Q: What is the target, and where does the binder sit?

A: It is an Actinomycetes enzyme of the catechol 2,3-dioxygenase-like lactoylglutathione lyase family. The site consists of strands bearing hydrophobic and polar side chains, edged by proline-containing loops. All structures and outcomes here are computed predictions, not laboratory measurements.

Q: The target sequence is: MPLPLPALHHVGLVVEDITAAAADYERRWNVTAGPVHDLTFPQAHVHGERLDLSARYSFIDTGASQIELIQPVSEASPYTEFLEANGGDGVHHLAYFVDTIDDYLDQLRAAGEPVDLVLDAVVPGGGRFVYLDGLAHGPVVELIETPR

The starting helical minibinder, 76 residues long, is: MRIEDVPGLSMEELRRRFREYNDRLARAGDDEEARRLVLALLREAVRQGGQEAIREYWWSLMGMDDEDQREVARAL

The two are predicted to dock like this:
């Protein structure tokens, strides 16, 4: 049976200054941004190249879904690429939790669709996330597989 | 509240308390009491709710150090 995309979990924004962006969201929209986390994903694959990916993250919980703010730290990252291509802050990705990322990738391959991973990273405890190129029609698609 | 009060709370109470202590951490990142309570609340939420709790609190889990993340995962 074909695997549909599940419910949208969050929209990821890449921003130059996460503190300023969070403050603007809180002031304008009466929301609370969560703590800023400095995270490193060692030996992530960025366009197939193994690097350490580091960035600063904060989430805004709006109920049914969330907004993720990301400020790049490491130089060779999808986030710095986005800021350069976009000319500043913007919407980078839509994110979905799935049971098994590889089942989705296999489905795309079997259908003859491109499977170009912008990012493939592991999470402590066994989770994983990938960024798939949104092609001409939208932002990056993020698939997230939680620890088992 | 105390950490030993966390086991057995309802999911509704876990969410409410989690919001309370997570807000304290957002205001003061060195609040060690709030940090320990957030970890305990998340572990209990995952013990009760499994993968759905992991997904609900993904943003908080990702902010924890590696050992704490593994500790939460062990509650599955």
């Amino acid at each position: 049976m074909p695997l549909p995309l599940p419910a949208l979990h969050h929209v990821g924004l890449v921003v130059e200054d996460i503190t300023a962006a969070a403050a603007d969201y809180e002031r304008r929209w009466n929301v609370t941004a969560g703590p800023v986390h400095d995270l490193t994903f060692p030996q992530a694959h960025v366009h197939g190249e193994r690097l350490d990916l580091s960035a600063r993250y904060s989430f805004i919980d709006t109920g049914a879904s969330q907004i993720e703010l990301i400020q790049p730290v490491s130089e060779a990252s999808p986030y710095t690429e986005f800021l350069e291509a976009n000319g500043g802050d913007g919407v980078h990705h839509l994110a979905y939790f799935v049971d098994t990322i590889d089942d989705y990738l296999d489905q795309l391959r079997a259908a003859g669709e491109p499977v170009d991973l912008v990012l493939d990273a592991v999470v402590p405890g066994g989770g994983r996330f990938v960024y798939l190129d949104g092609l001409a029609h939208g932002p990056v698609v993020e698939l997230i597989e939680t620890p088992r | 509240m105390r950490i030993e009060d966390v086991p057995g709370l309802s999911m509704e109470e876990l969410r409410r308390r989690f919001r309370e202590y997570n807000d304290r951490l957002a205001r003061a990142g060195d609040d060690e009491e709030a940090r320990r309570l957030v970890l305990a609340l998340l572990r209990e939420a995952v013990r009760q709710g499994g993968q759905e709790a992991i997904r609900e609190y993904w943003w908080s889990l990702m902010g924890m150090d590696d050992e704490d993340q593994r500790e939460v995962a062990r509650a599955l």

How does the binder mutant A26L/I54L/G63N fare? Ala26 touches target Pro35, Ile54 meets target Thr146, and Gly63 grazes target His37 and Leu39.

A: It scores below the start. Both leucines keep the old partners and Asn63 hydrogen-bonds to target His37, but binder Arg55 loses its backbone hydrogen bond to target His9, which may contribute.

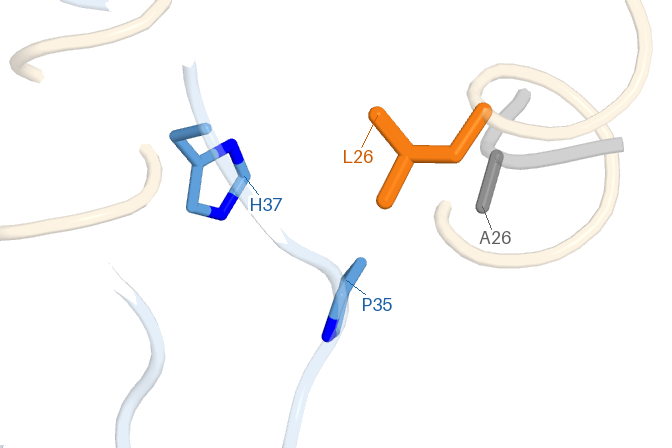
A26L near target Pro35 and His37, with the old side chain overlaid in gray, the new one orange and the target blue. These views use one predicted model apiece and draw its polar contacts as dashes; the text counts only contacts that most of the models share.

Q: What about D66W, where Asp66 rests against target Pro124?

A: It is inferior by the score. Tryptophan keeps that contact, but binder Met62 loses target Phe41 and Val123, suggesting that the bulk disturbs nearby packing.

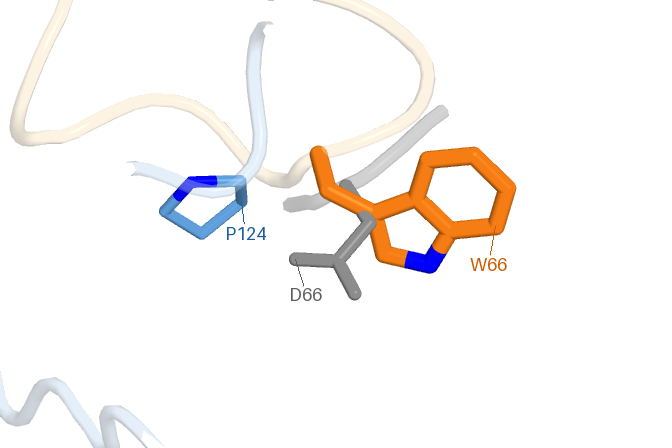
D66W beside target Pro124.

Q: And E56P/D66H/A73E? Glu56 grazes target Gln66, while Asp66 and Ala73 meet target Pro124 and Pro147.

A: This scores below the start. Pro56 makes a backbone hydrogen bond to target Gln66 and His66 keeps its partner, but Glu73 only brushes target Gly125. Proline may also strain helix 3.

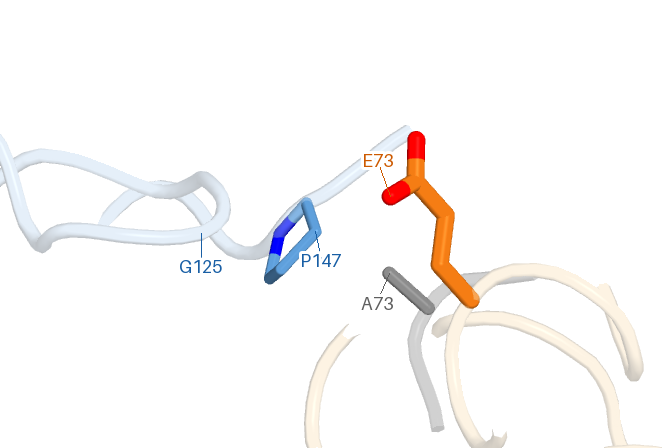
A73E with target Gly125 and Pro147.

Q: Binder Arg55 bonds to target His9, lies against target Phe97 and forms a salt bridge with target Asp99. What does R55V do?

A: The mutant is inferior by the score. Valine keeps only the Phe97 contact, so the missing polar interactions may matter.

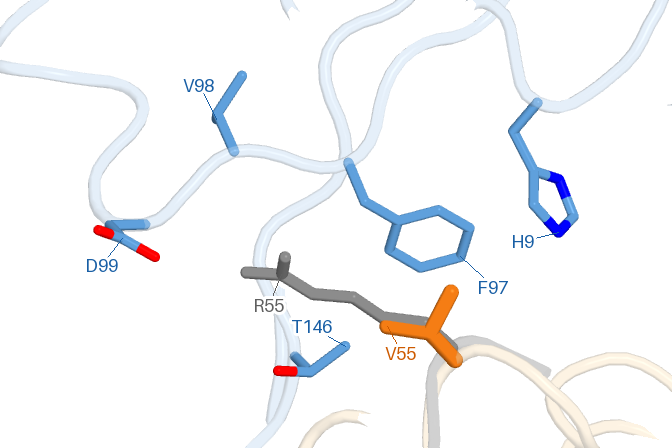
R55V with target His9, Phe97 and Asp99.

Q: And D23R, where Asp23 hardly reaches target Thr32?

A: It scores above the start and becomes the best design so far. Arginine settles against Thr32, probably through its longer reach, and binder Trp58 gains target Pro147, although contacts with target Val123 and Pro124 are lost elsewhere.

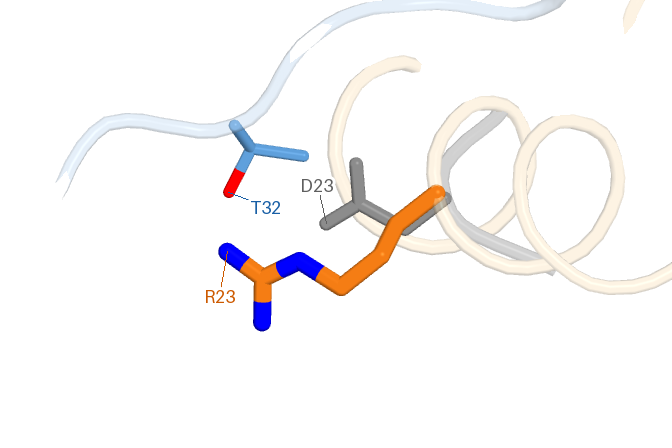
D23R beside target Thr32.

Q: What does adding G49R/W59H/M62R do? Gly49 has no stable partner, Trp59 touches target His10, Phe59 and Glu68, and Met62 meets target Leu39 and Phe41.

A: It is superior by the score, and all three carry forward. Arg49 stays free, while His59 keeps target His10 and Phe59 and hydrogen-bonds to target Gln66. Arg62 retains methionine's partners, adding target Tyr57 and a salt bridge to target Glu68. Polar groups plausibly suit this mixed surface, but no mutation can be credited alone.

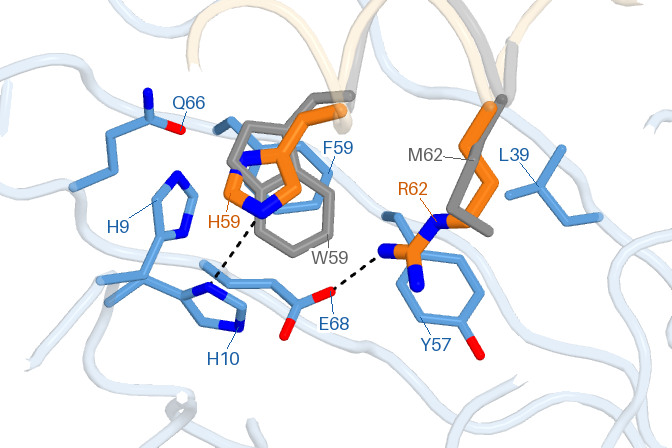
W59H/M62R with target His10, Tyr57, Phe59, Gln66 and Glu68.

Q: And G63S/R70K/L76F? Gly63 skims target His37 and Leu39, Arg70 skims target Pro124 and Gly125, and Leu76 leans on target Arg148.

A: It scores below the best design so far. Ser63 meets His37, but Lys70 lacks a lasting contact and Phe76 only grazes Arg148. Binder Arg62 also loses target Phe41 and Tyr57, so poorer packing may be responsible.

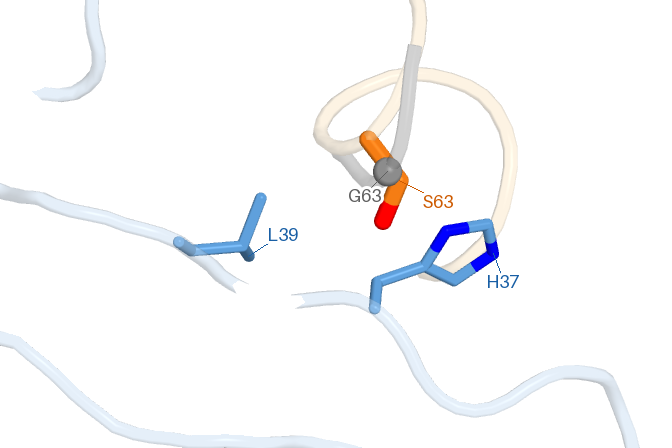
G63S with target His37 and Leu39.

Q: What about R23I/R62L/Q69E? Arg23 touches target Thr32, Arg62 pairs with target Glu68 amid hydrophobic contacts, and Gln69 meets target Gly125.

A: It is far inferior by the score, and the binder cannot be placed reliably. Removing the salt bridge is one possible cause.

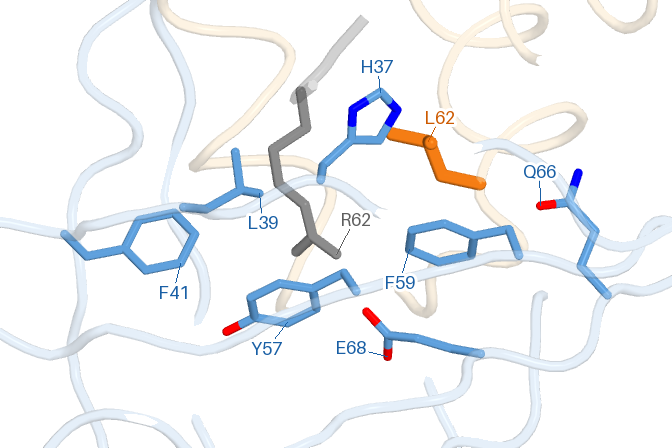
R62L overlaid on the earlier pose, with target Leu39, Phe41, Tyr57 and Glu68.

Q: How does I54L fare alone, given Ile54's contact with target Thr146?

A: It scores about the same and is not kept. Leucine holds Thr146 and adds target Pro147, suggesting that either hydrophobic shape fits.

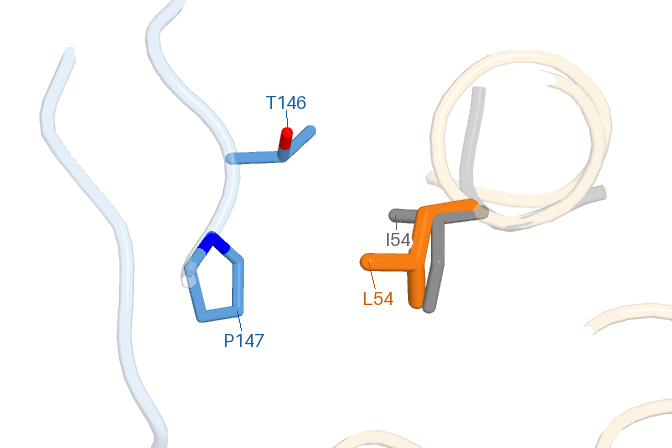
I54L with target Thr146 and Pro147.

Q: And L25H/A26R/E56I? Leu25 touches target Pro35, Ala26 meets target Gly34 and Pro35, and Glu56 has a backbone hydrogen bond to target Gln66.

A: This scores far below the best design so far, with no dependable placement. Large polar side chains may fit poorly around Pro35, though E56I could also contribute.

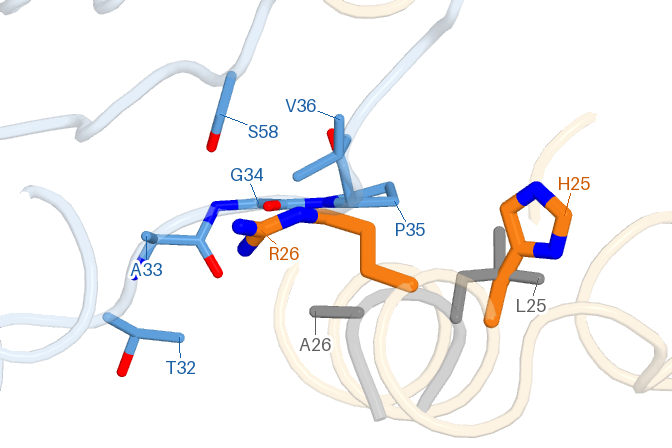
L25H/A26R overlaid on the earlier pose, near target Gly34 and Pro35.

Q: What of L25I/W58F/R62L? Leu25 and Arg62 have the partners just described, and Trp58 spans target Phe97, Val123, Ile144, Thr146 and Pro147.

A: By the score it is far inferior, and its position is uncertain. A smaller ring may underfill the hydrophobic patch, and leucine cannot pair with target Glu68, but these effects are not separated.

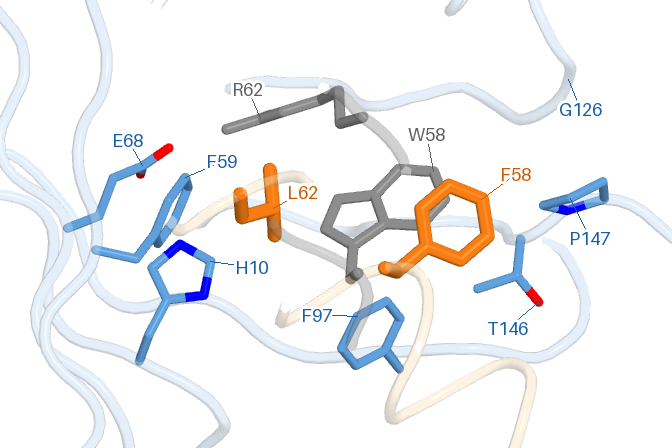
W58F/R62L overlaid on the earlier pose, with target Glu68, Phe97 and Thr146.

Q: And L76F alone, where Leu76 lies against target Arg148?

A: It scores below the best design so far. The ring again only brushes Arg148, and binder Asp66 and Gln69 lose target Pro124 and Gly125. Leucine seems to fit this edge more comfortably.

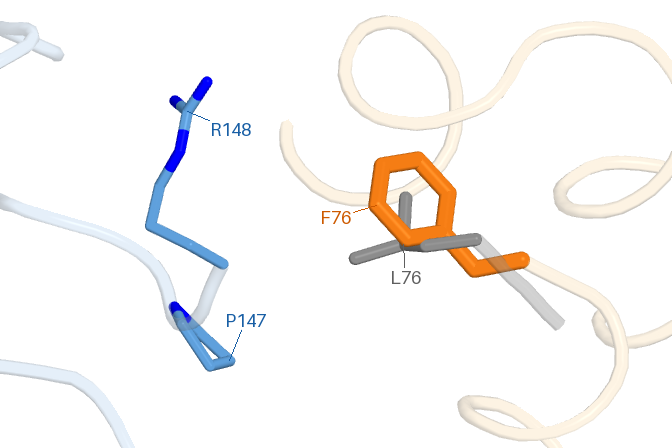
L76F with target Pro147 and Arg148.

Q: What about L61V/D66A/A73F? Of these, only Asp66 now has a steady partner, target Pro124.

A: The mutant is superior by the score, and all three are kept. Val61 remains without a partner, Ala66 holds Pro124, and Phe73 spreads across target Gly125, Gly126, Thr146 and Pro147. Glycines leave backbone accessible to a flat ring, a plausible benefit, though A73F is not isolated.

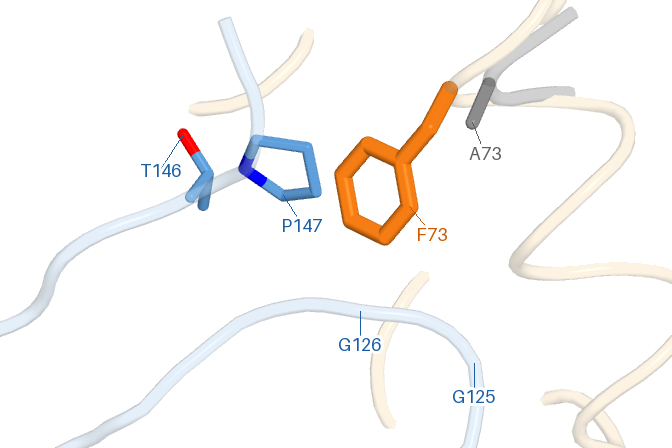
A73F with target Gly125, Gly126, Thr146 and Pro147.

Q: And A26L/R55Y/A66K? The alanines touch target Pro35 and Pro124, and Arg55 contacts target His9 and Phe97.

A: It scores far below the new best design, and no trustworthy arrangement emerges. Bulkier side chains may crowd the interface.

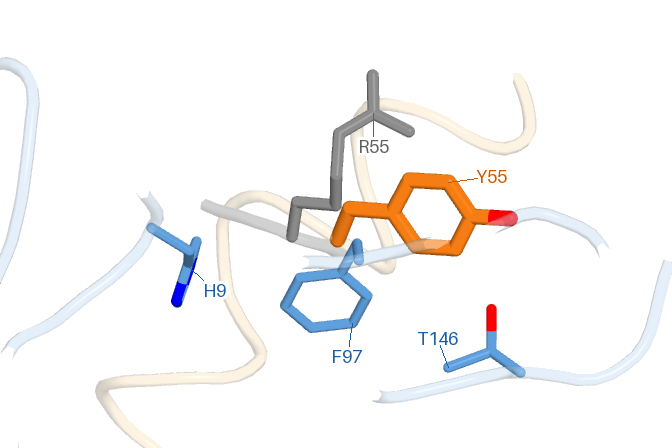
R55Y overlaid on the earlier pose, with target His9, Phe97 and Thr146.

Q: Binder Met64 sits in a loop without a stable target contact. What does M64L do?

A: It is far inferior by the score, leaving the binder's placement unresolved. Interface contacts do not explain this; methionine might support the turn between helices 3 and 4.

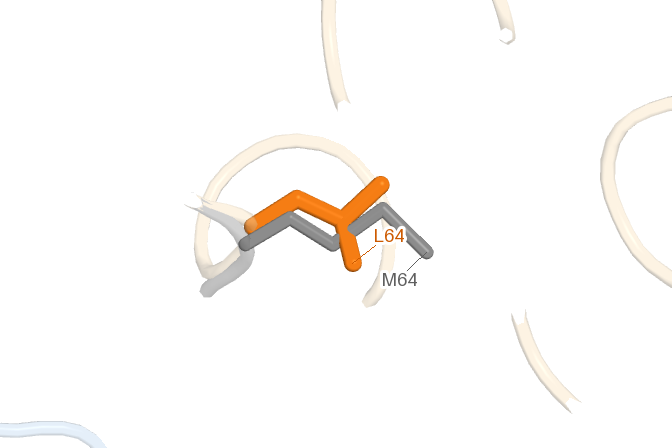
M64L overlaid on the earlier pose.

Q: And Q51R? Gln51 hydrogen-bonds to target Thr146 and the backbone of target Pro147.

A: It scores below the best design so far. Arginine keeps both bonds and reaches target Arg148, but binder Asn22, Trp58 and His59 lose target Pro35, Thr146 and Glu68, respectively. That rearrangement may cost more than its new contacts provide.

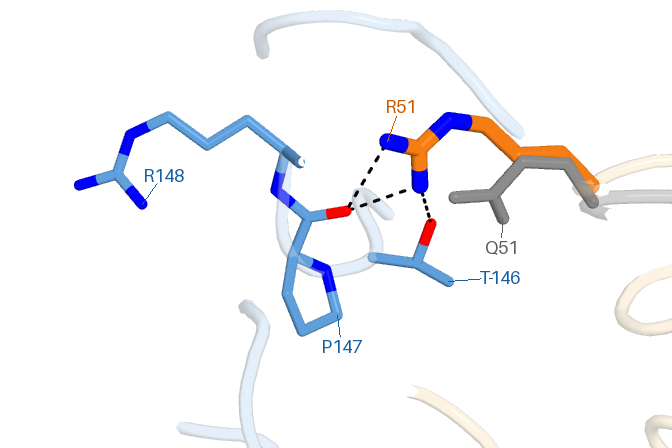
Q51R with target Thr146, Pro147 and Arg148.

Q: What about L9M, at a loop leucine with no regular target partner?

A: The score is essentially unchanged, and leucine stays. Methionine finds no partner either, which probably explains the indifference.

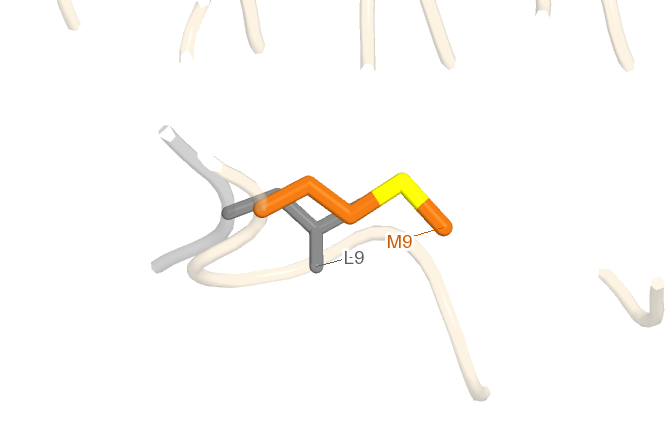
L9M in the binder.

Q: And R55M, where Arg55 has its backbone bond to target His9 and rests on target Phe97?

A: It is inferior by the score. Methionine preserves both contacts, so they do not explain the drop, although binder Asn22 loses target Pro35. Together with R55V, this suggests that positive charge near target Asp99 helps.

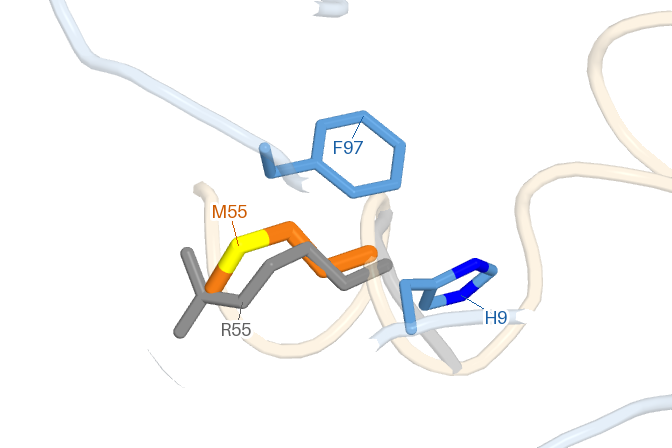
R55M with target His9 and Phe97.

Q: How about N22D/Q51R/R74A? Asn22 touches target Pro35, Gln51 bonds to target Thr146 and Pro147, and Arg74 has no steady partner.

A: It scores about level and is not kept. Asp22 hydrogen-bonds to target His37, Arg51 adds target Arg148 and a salt bridge to target Asp99, and Ala74 stays free. Binder Glu56 approaches the like-charged target Asp61, perhaps offsetting those gains.

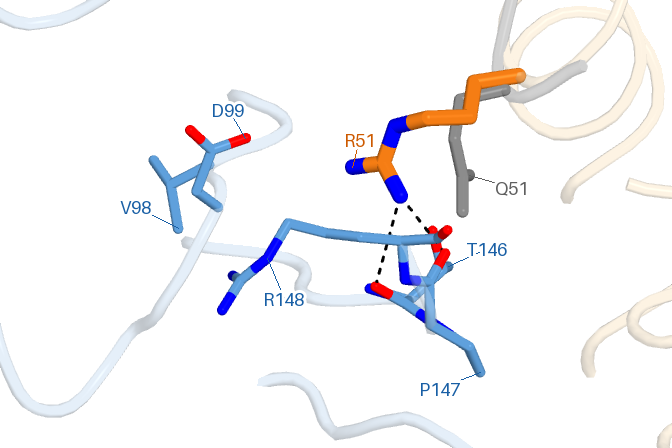
Q51R with target Asp99, Thr146, Pro147 and Arg148.

Q: Which design is best overall?

A: The one carrying D23R/G49R/W59H/L61V/M62R/D66A/A73F, which scores far above the start and has a confidently predicted interface: MRIEDVPGLSMEELRRRFREYNRRLARAGDDEEARRLVLALLREAVRQRGQEAIREYWHSVRGMDAEDQREVFRAL

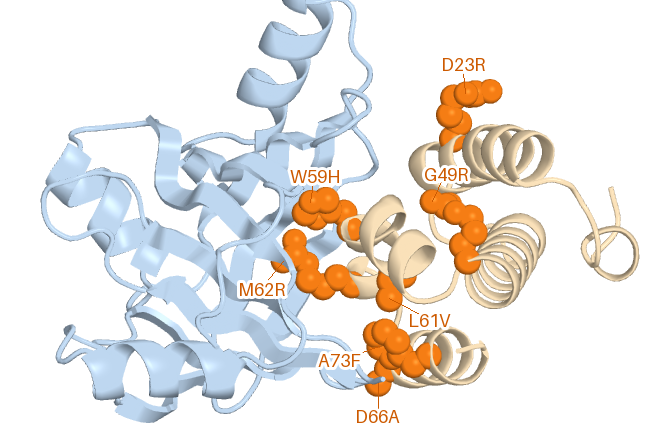
The final complex, with the target pale blue, the binder pale orange and side chains that differ from the start as orange spheres.

Q: What does this target want from a binder?

A: The predictions favor a helix 3 that combines hydrophobic packing with polar pairing. Binder Trp58 covers target Phe97, Val123 and Ile144, while His59 and Arg62 meet the aromatic surface around target Glu68. Glutamine at binder position 51 supplies hydrogen bonds, 54 accepts isoleucine or leucine, and 55 prefers arginine.

On the binder's flanks, they favor Arg23 and Leu76. The best design also sets small alanines at 26 and 66 against target prolines, and Phe73 over target Gly125 and Gly126, though the evidence comes mostly from combined mutations.

They disfavor tryptophan at binder position 66, phenylalanine at 76, valine or methionine at 55, Q51R alone and the combinations containing R62L. They also strongly disfavor M64L, even though Met64 has no steady contact with the target.